Interviewer: How does a nanobody grip a surface where acidic side chains crowd around a small nonpolar patch and an arginine? That is the problem posed by this site on a titin-like protein from Neoptera.

The target sequence is: MANISVSAPEIQEVLPKVTPLKDIVVNEGQPAAFRAQVTGKPVPKVSWYREGALIPTSPDFQMSFEGTTASLVLNTTYEEDSGLFTLRAVNSAGQVESTARLTVKSKD

The starting nanobody is: QVQLVESGGGLVQAGGSLRLSCAASGFTSSIKSTAWYRQAPGKEREWVAAIRYRDGVTKYADSVKGRFTISRDNAKNTVYLQMNSLKPEDTAVYYCYVYSGGFYWGQGTQVTVSA

Designer: Every structure and binding effect here is predicted, not measured. Numbering runs sequentially along each chain, without an antibody scheme, and residues are the binder's unless called the target's. Initially, Tyr37, Tyr97 and Trp105 meet target Pro56, while Trp47, Ala50 and Lys59 meet target Pro59. Each variant is compared with the baseline, the best design so far.

Interviewer: Does predicted binding rise after Thr28Ile+Phe103Gly? Thr28 in CDR1 has no steady contact, while Phe103 in CDR3 rests against target Arg50, Ala53, Leu54, Ile55, Pro56 and Phe61.

Designer: No, it is predicted to fall sharply. No reliable complex emerges. Losing the ring probably uncovers the nonpolar patch, though the two substitutions cannot be separated.

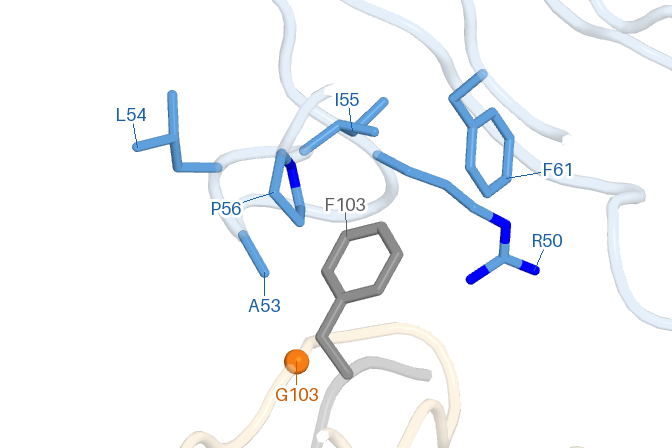
Phe103Gly beside target Arg50, Ile55, Pro56 and Phe61, with the old side chain gray, the new orange and target residues blue. The close-ups each come from a single predicted structure, whose polar contacts are dashed; the text goes by what most predictions agree on, which may be fewer bonds.

Interviewer: Asp55 in CDR2 has no lasting partner, and the Gly101 backbone in CDR3 hydrogen-bonds to target Arg50. Is Asp55Asn+Gly101Arg expected to bind more tightly or more loosely?

Designer: More loosely, by prediction. Arg101 keeps the backbone bond, Asn55 remains unengaged, and Arg52 gains a salt bridge to target Asp60. These contacts do not explain the decline.

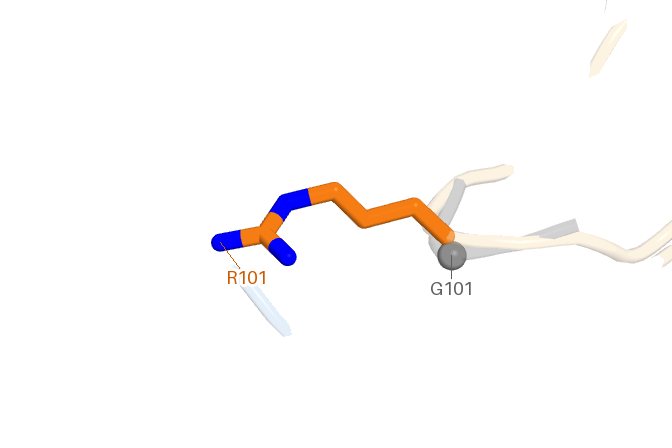
Gly101Arg, with the old binder laid onto the new pose and no target residue near enough to draw.

Interviewer: Explain what Ser29Asp+Tyr99His does. Ser29 in CDR1 makes no stable contact; Tyr99 in CDR3 lies against target Phe61 and Asp81, hydrogen-bonding to the latter.

Designer: It greatly impairs predicted binding, and the binder's placement becomes uncertain. Histidine may fit this spot poorly, or the acidic surface may repel the added aspartate.

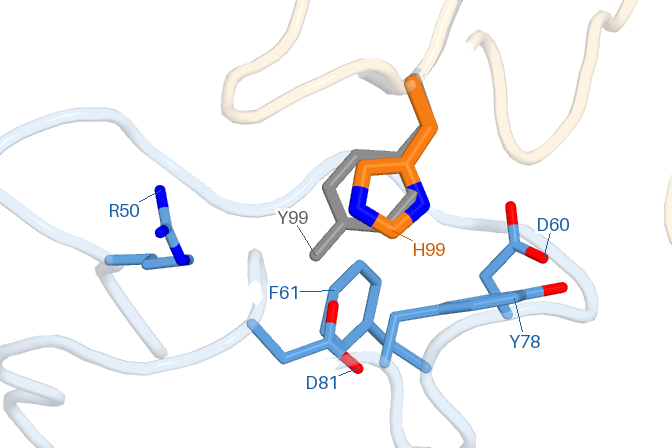
Tyr99His laid onto the earlier design's pose, near target Arg50, Asp60, Phe61 and Asp81.

Interviewer: Tyr99Asn+Gly101Arg replaces that same tyrosine and the glycine bonded to target Arg50. Do we lose predicted affinity?

Designer: No, the computed gain is large, and this becomes the baseline. Asn99 hydrogen-bonds to target Arg50 and Asp60, while Arg101 keeps its backbone bond and adds a salt bridge to target Glu79. In CDR1, Ser30 now bonds to target Glu80, and Lys32 gives up its salt bridge there and settles against target Asp60.

An amide both donates and accepts hydrogen bonds, which suits a spot between opposite charges. Since Arg101 also appears in a losing variant, the smaller Asn99 may be what lets it reach its partner.

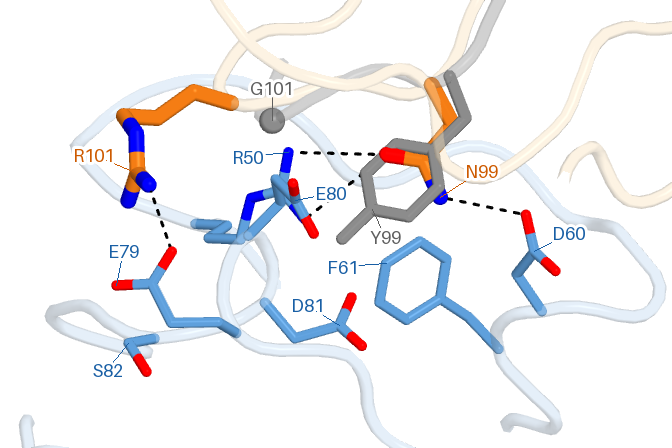
Tyr99Asn+Gly101Arg among target Arg50, Asp60, Phe61 and Glu79.

Interviewer: In this baseline, Arg54 in CDR2 forms salt bridges with target Glu28 and Glu80 and leans on target Tyr78. Gly102 in CDR3 grazes target Arg50. Arg54Asp+Gly102Trp would impair modelled recognition: true?

Designer: True, predicted recognition suffers badly, with no dependable arrangement to inspect. Reversing a charge beside glutamates probably causes repulsion, and tryptophan may also crowd the loop.

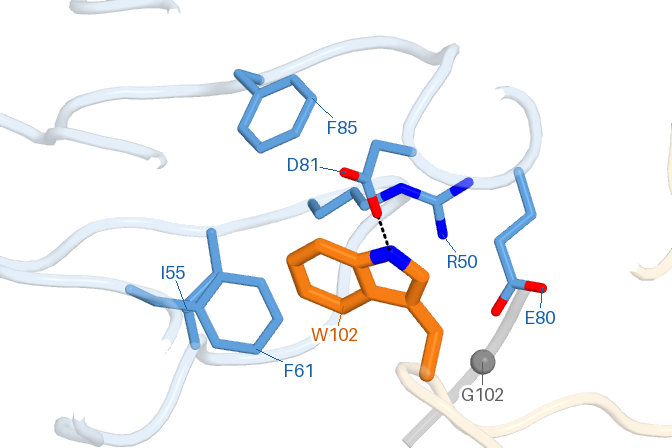
Gly102Trp near target Arg50, Ile55, Phe61 and Asp81.

Interviewer: Ser33 in CDR1 hydrogen-bonds to target Asp60, and Arg54 pairs with those glutamates. Does computed binding rise after Ser33Pro+Arg54Lys?

Designer: No, it drops steeply in the prediction, and the new contacts are uncertain. Proline has no hydrogen-bond donor and constrains the backbone, while lysine keeps the charge without arginine's broad bonding group. Either could be responsible.

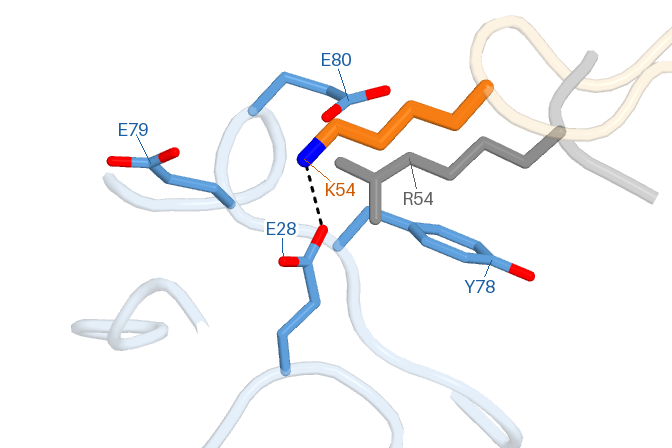
Arg54Lys beside target Glu28, Tyr78, Glu79 and Glu80.

Interviewer: Ser33Thr+Gly102Lys changes the serine bonded to target Asp60 and the glycine skimming target Arg50. Is the prediction tighter or looser?

Designer: Predicted binding is tighter, so both substitutions join the baseline. Thr33 keeps the hydrogen bond and also presses against target Asp60, whereas Lys102 hardly meets target Arg50. Lys32 takes over from Ser30 at target Glu80, through packing and a backbone hydrogen bond. Threonine's methyl may improve the fit, and lysine may complement the site's overall charge, but neither earns sole credit.

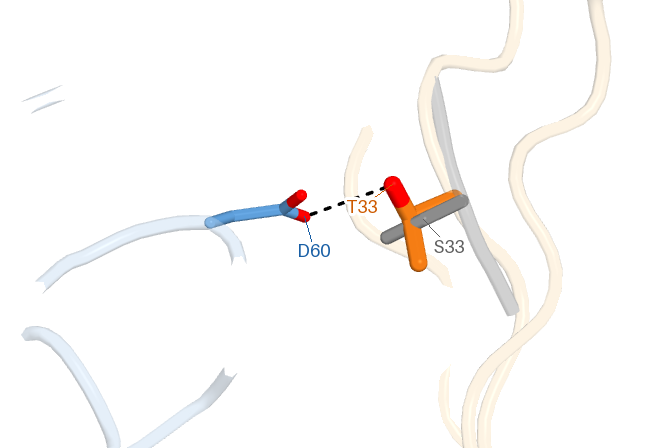
Ser33Thr next to target Asp60.

Interviewer: Ser30 now only brushes target Glu80, and Phe103 covers target Arg50, Ala53, Ile55, Pro56 and Phe61. What does Ser30Gly+Phe103Ala do?

Designer: It severely weakens modelled binding. Gly30 still brushes target Glu80, but Lys32 loses its hold there, and Ala103 retains only a faint touch on target Arg50. A methyl group is probably too small to cover the patch.

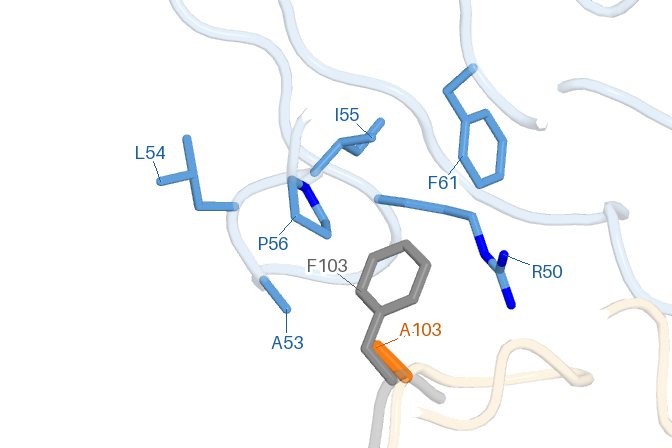
Phe103Ala facing target Arg50, Ile55, Pro56 and Phe61.

Interviewer: Lys32 lies against target Asp60, Tyr78, Glu80 and Asp81, forms a salt bridge with the last, and bonds to the target Thr76 backbone. If we change it and the ring over the patch, making Lys32Ile+Phe103Tyr, do we lose expected affinity?

Designer: Yes, predicted affinity falls heavily, and no trustworthy pose results. Isoleucine cannot reproduce lysine's charged interactions, and tyrosine's hydroxyl may be awkward to bury.

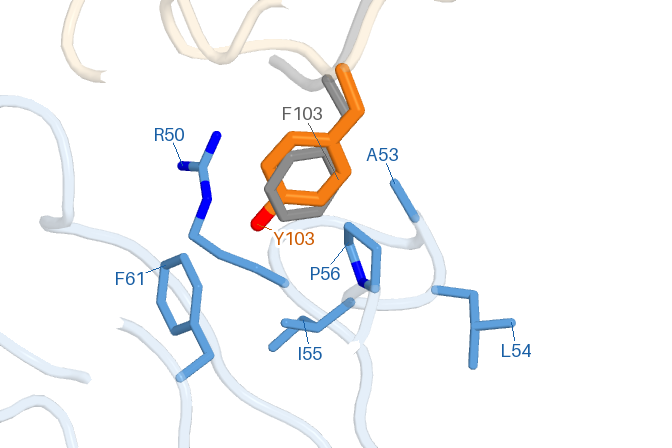
Phe103Tyr near target Arg50, Ala53, Ile55 and Phe61.

Interviewer: Arg101 bonds to target Arg50 and Glu79, while Phe103 occupies the nonpolar patch. Is it true that Arg101Tyr+Phe103Leu would impair predicted recognition?

Designer: True, and the computed loss is large. The geometry is unresolved, but tyrosine cannot form the salt bridge, and leucine, although hydrophobic, may be a poor substitute for a flat ring.

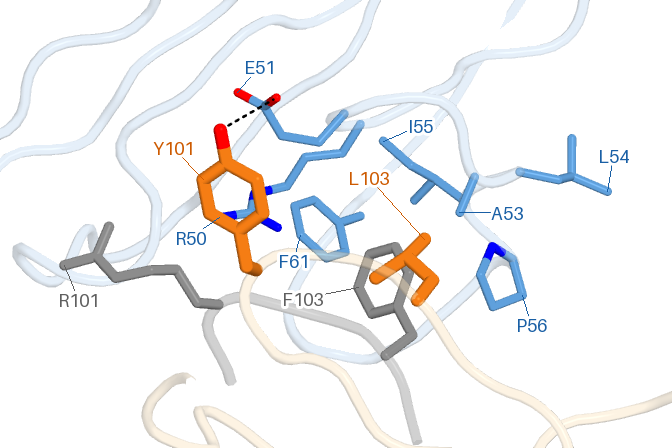
Arg101Tyr+Phe103Leu with target Arg50, Glu51, Ile55, Pro56 and Phe61.

Interviewer: Ser100 in CDR3 and Arg101 both make backbone hydrogen bonds to target Arg50. Determine whether modelled binding rises after Ser100Ala+Arg101Pro.

Designer: No, it is predicted to fall far below the baseline. Ala100 has no steady partner, and Pro101 merely rests on target Glu80, without the bridge to target Glu79. Lys32 also releases target Thr76 and Glu80. Proline plausibly bends the loop out of its bonding shape.

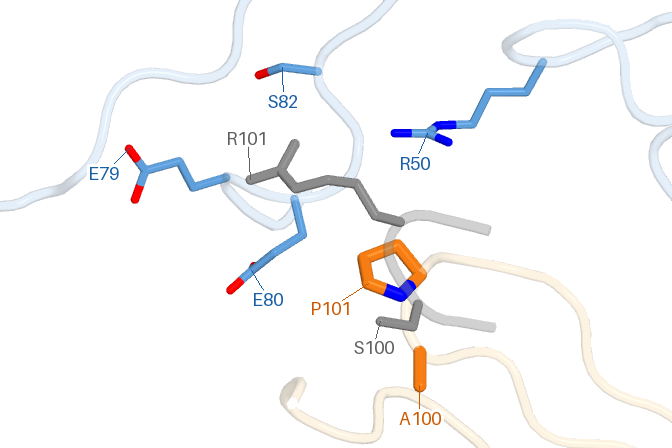
Ser100Ala+Arg101Pro near target Arg50, Glu79, Glu80 and Ser82.

Interviewer: Thr33 bonds to target Asp60, and Ser100 to target Arg50. Should we expect Thr33Val+Ser100Asp to bind more tightly or more loosely?

Designer: Far more loosely, according to the prediction, which gives no convincing complex. Valine has threonine's shape without its hydroxyl, and aspartate brings negative charge toward an acidic site. Both could contribute.

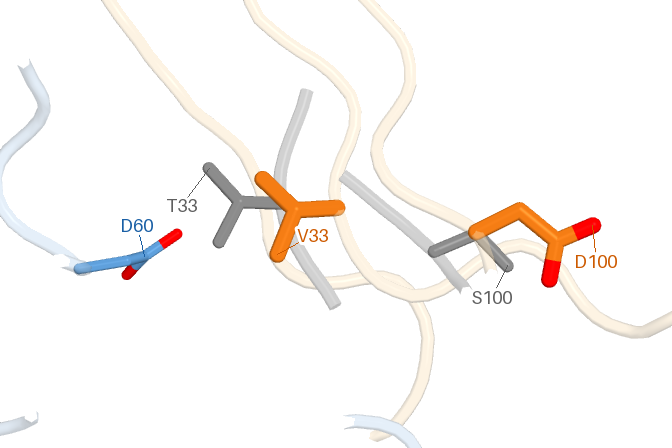
Thr33Val+Ser100Asp with target Asp60.

Interviewer: Ile31 in CDR1 scarcely reaches target Glu80. Asn99 bonds to target Arg50 and Asp60 and sits against target Phe61. Explain the effect of Ile31Thr+Asn99Leu.

Designer: It strongly impairs computed binding. Leu99 still meets target Phe61 but makes neither hydrogen bond, Thr31 has no stable contact, and Lys32 lets go of target Thr76 and Glu80. Leucine is close to asparagine in size, which suggests that the amide's polarity matters.

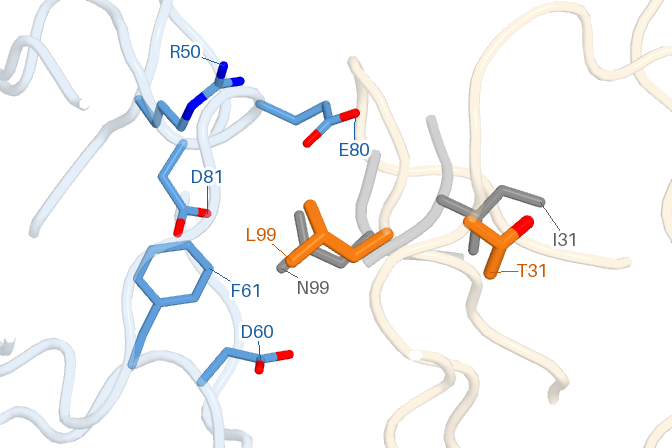
Ile31Thr+Asn99Leu among target Arg50, Asp60, Phe61 and Glu80.

Interviewer: Asn99Val+Arg101Tyr replaces the amide linking target Arg50 and Asp60, along with the partner of target Glu79. Does that cost predicted affinity?

Designer: Yes, the expected loss is severe, and the binder has no well-defined position. Removing both the amide's hydrogen bonds and the salt bridge is a likely cause.

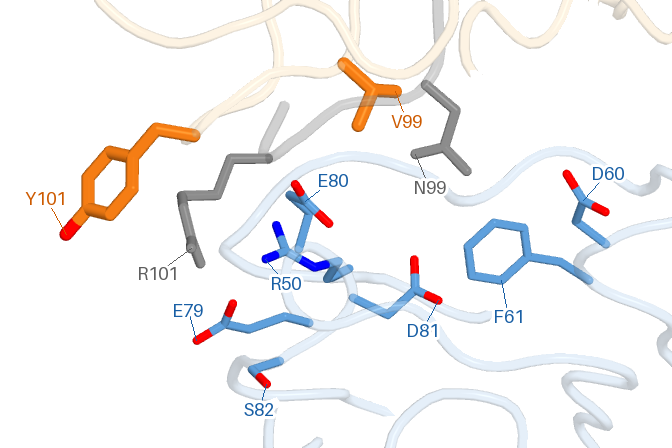
Asn99Val+Arg101Tyr beside target Arg50, Asp60, Phe61 and Glu79.

Interviewer: Binder Ala50 in CDR2 touches target Pro59, and Phe103 lies over target Arg50 and the nonpolar patch. Ala50Asp+Phe103Tyr would impair computed recognition: true or false?

Designer: True, predicted recognition is much poorer. Asp50 sits close to the like charge of target Asp60. Tyr103 contacts target Arg50, Leu54, Ile55 and Pro56, but leaves target Ala53 and Phe61. Elsewhere, Lys32 trades several interactions for a salt bridge to target Asp60, while Ser30 and Arg52 gain hydrogen bonds. Repulsion and the altered ring packing probably outweigh those additions.

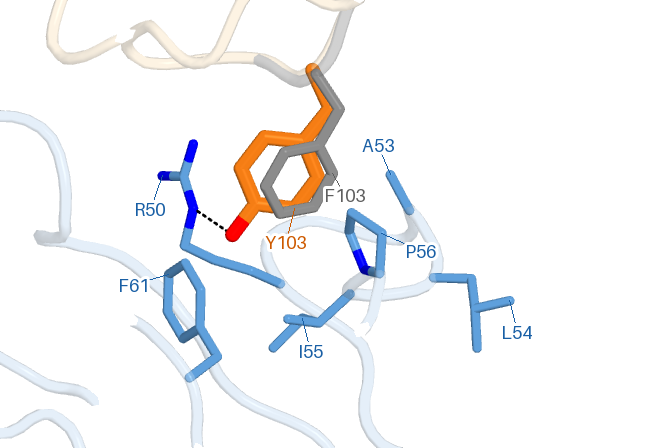
Phe103Tyr with target Arg50, Leu54, Ile55, Pro56 and Phe61.

Interviewer: Ser30 lightly touches target Glu80, and Arg101 engages target Arg50 and Glu79. Does predicted binding rise after Ser30Thr+Arg101His?

Designer: No, modelled binding falls sharply. Thr30 sits against target Glu80, and His101 keeps the backbone bond but loses the salt bridge. Histidine is shorter than arginine and mostly uncharged at neutral pH, which may explain the loss.

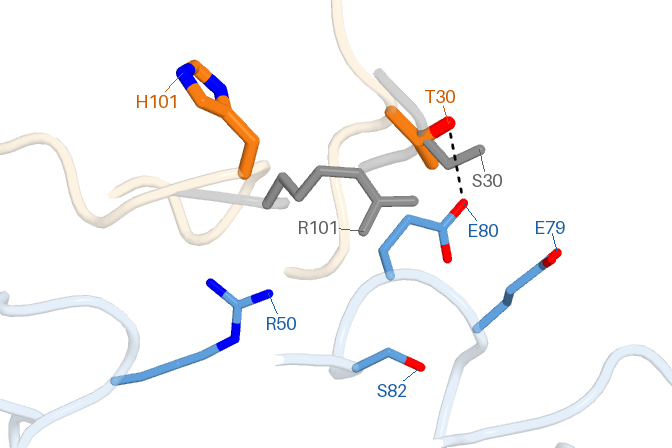
Ser30Thr+Arg101His near target Arg50, Glu79, Glu80 and Ser82.

Interviewer: Which design comes out best overall?

Designer: The one carrying Ser33Thr+Tyr99Asn+Gly101Arg+Gly102Lys. It is predicted to bind far better than the starting nanobody, and its interface is modelled with confidence.

Its sequence is: QVQLVESGGGLVQAGGSLRLSCAASGFTSSIKTTAWYRQAPGKEREWVAAIRYRDGVTKYADSVKGRFTISRDNAKNTVYLQMNSLKPEDTAVYYCYVNSRKFYWGQGTQVTVSA

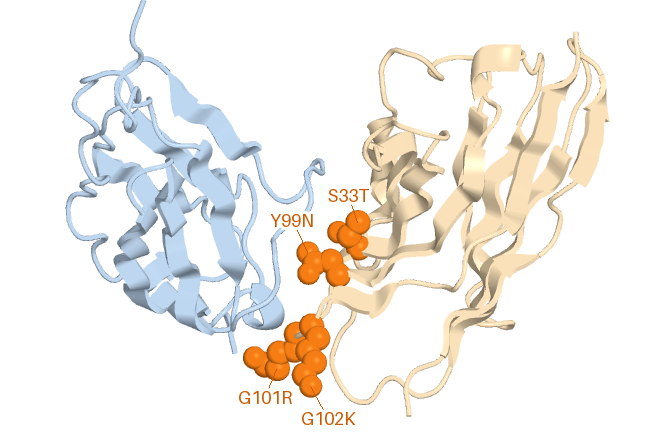
The whole final complex, with the target pale blue, the binder pale orange and side chains that differ from the start as orange spheres.

Interviewer: What does this target want from a binder?

Designer: The predictions favor aromatic packing bordered by polar and positive groups. Phe103 covers the patch around target Ile55, Pro56 and Phe61, and every variant replacing it fares much worse. Tyr37, Tyr97 and Trp105 surround target Pro56, and Trp47 meets target Pro59, though those positions are never varied.

On the polar side, they favor a small amide at 99 between target Arg50 and Asp60, a hydroxyl at 33 for target Asp60, and a backbone at 100 and 101 that can bond to target Arg50. Long, positive side chains meet the acids: Lys32 pairs with target Asp81, Arg54 with target Glu28 and Glu80, and Arg101, when accompanied by Asn99, with target Glu79.

Because the substitutions come in pairs, each preference is an inference. With that limit, the predictions argue against adding aspartate near this acidic surface, putting proline at 33 or 101, making 99 purely hydrophobic, or giving up phenylalanine at 103.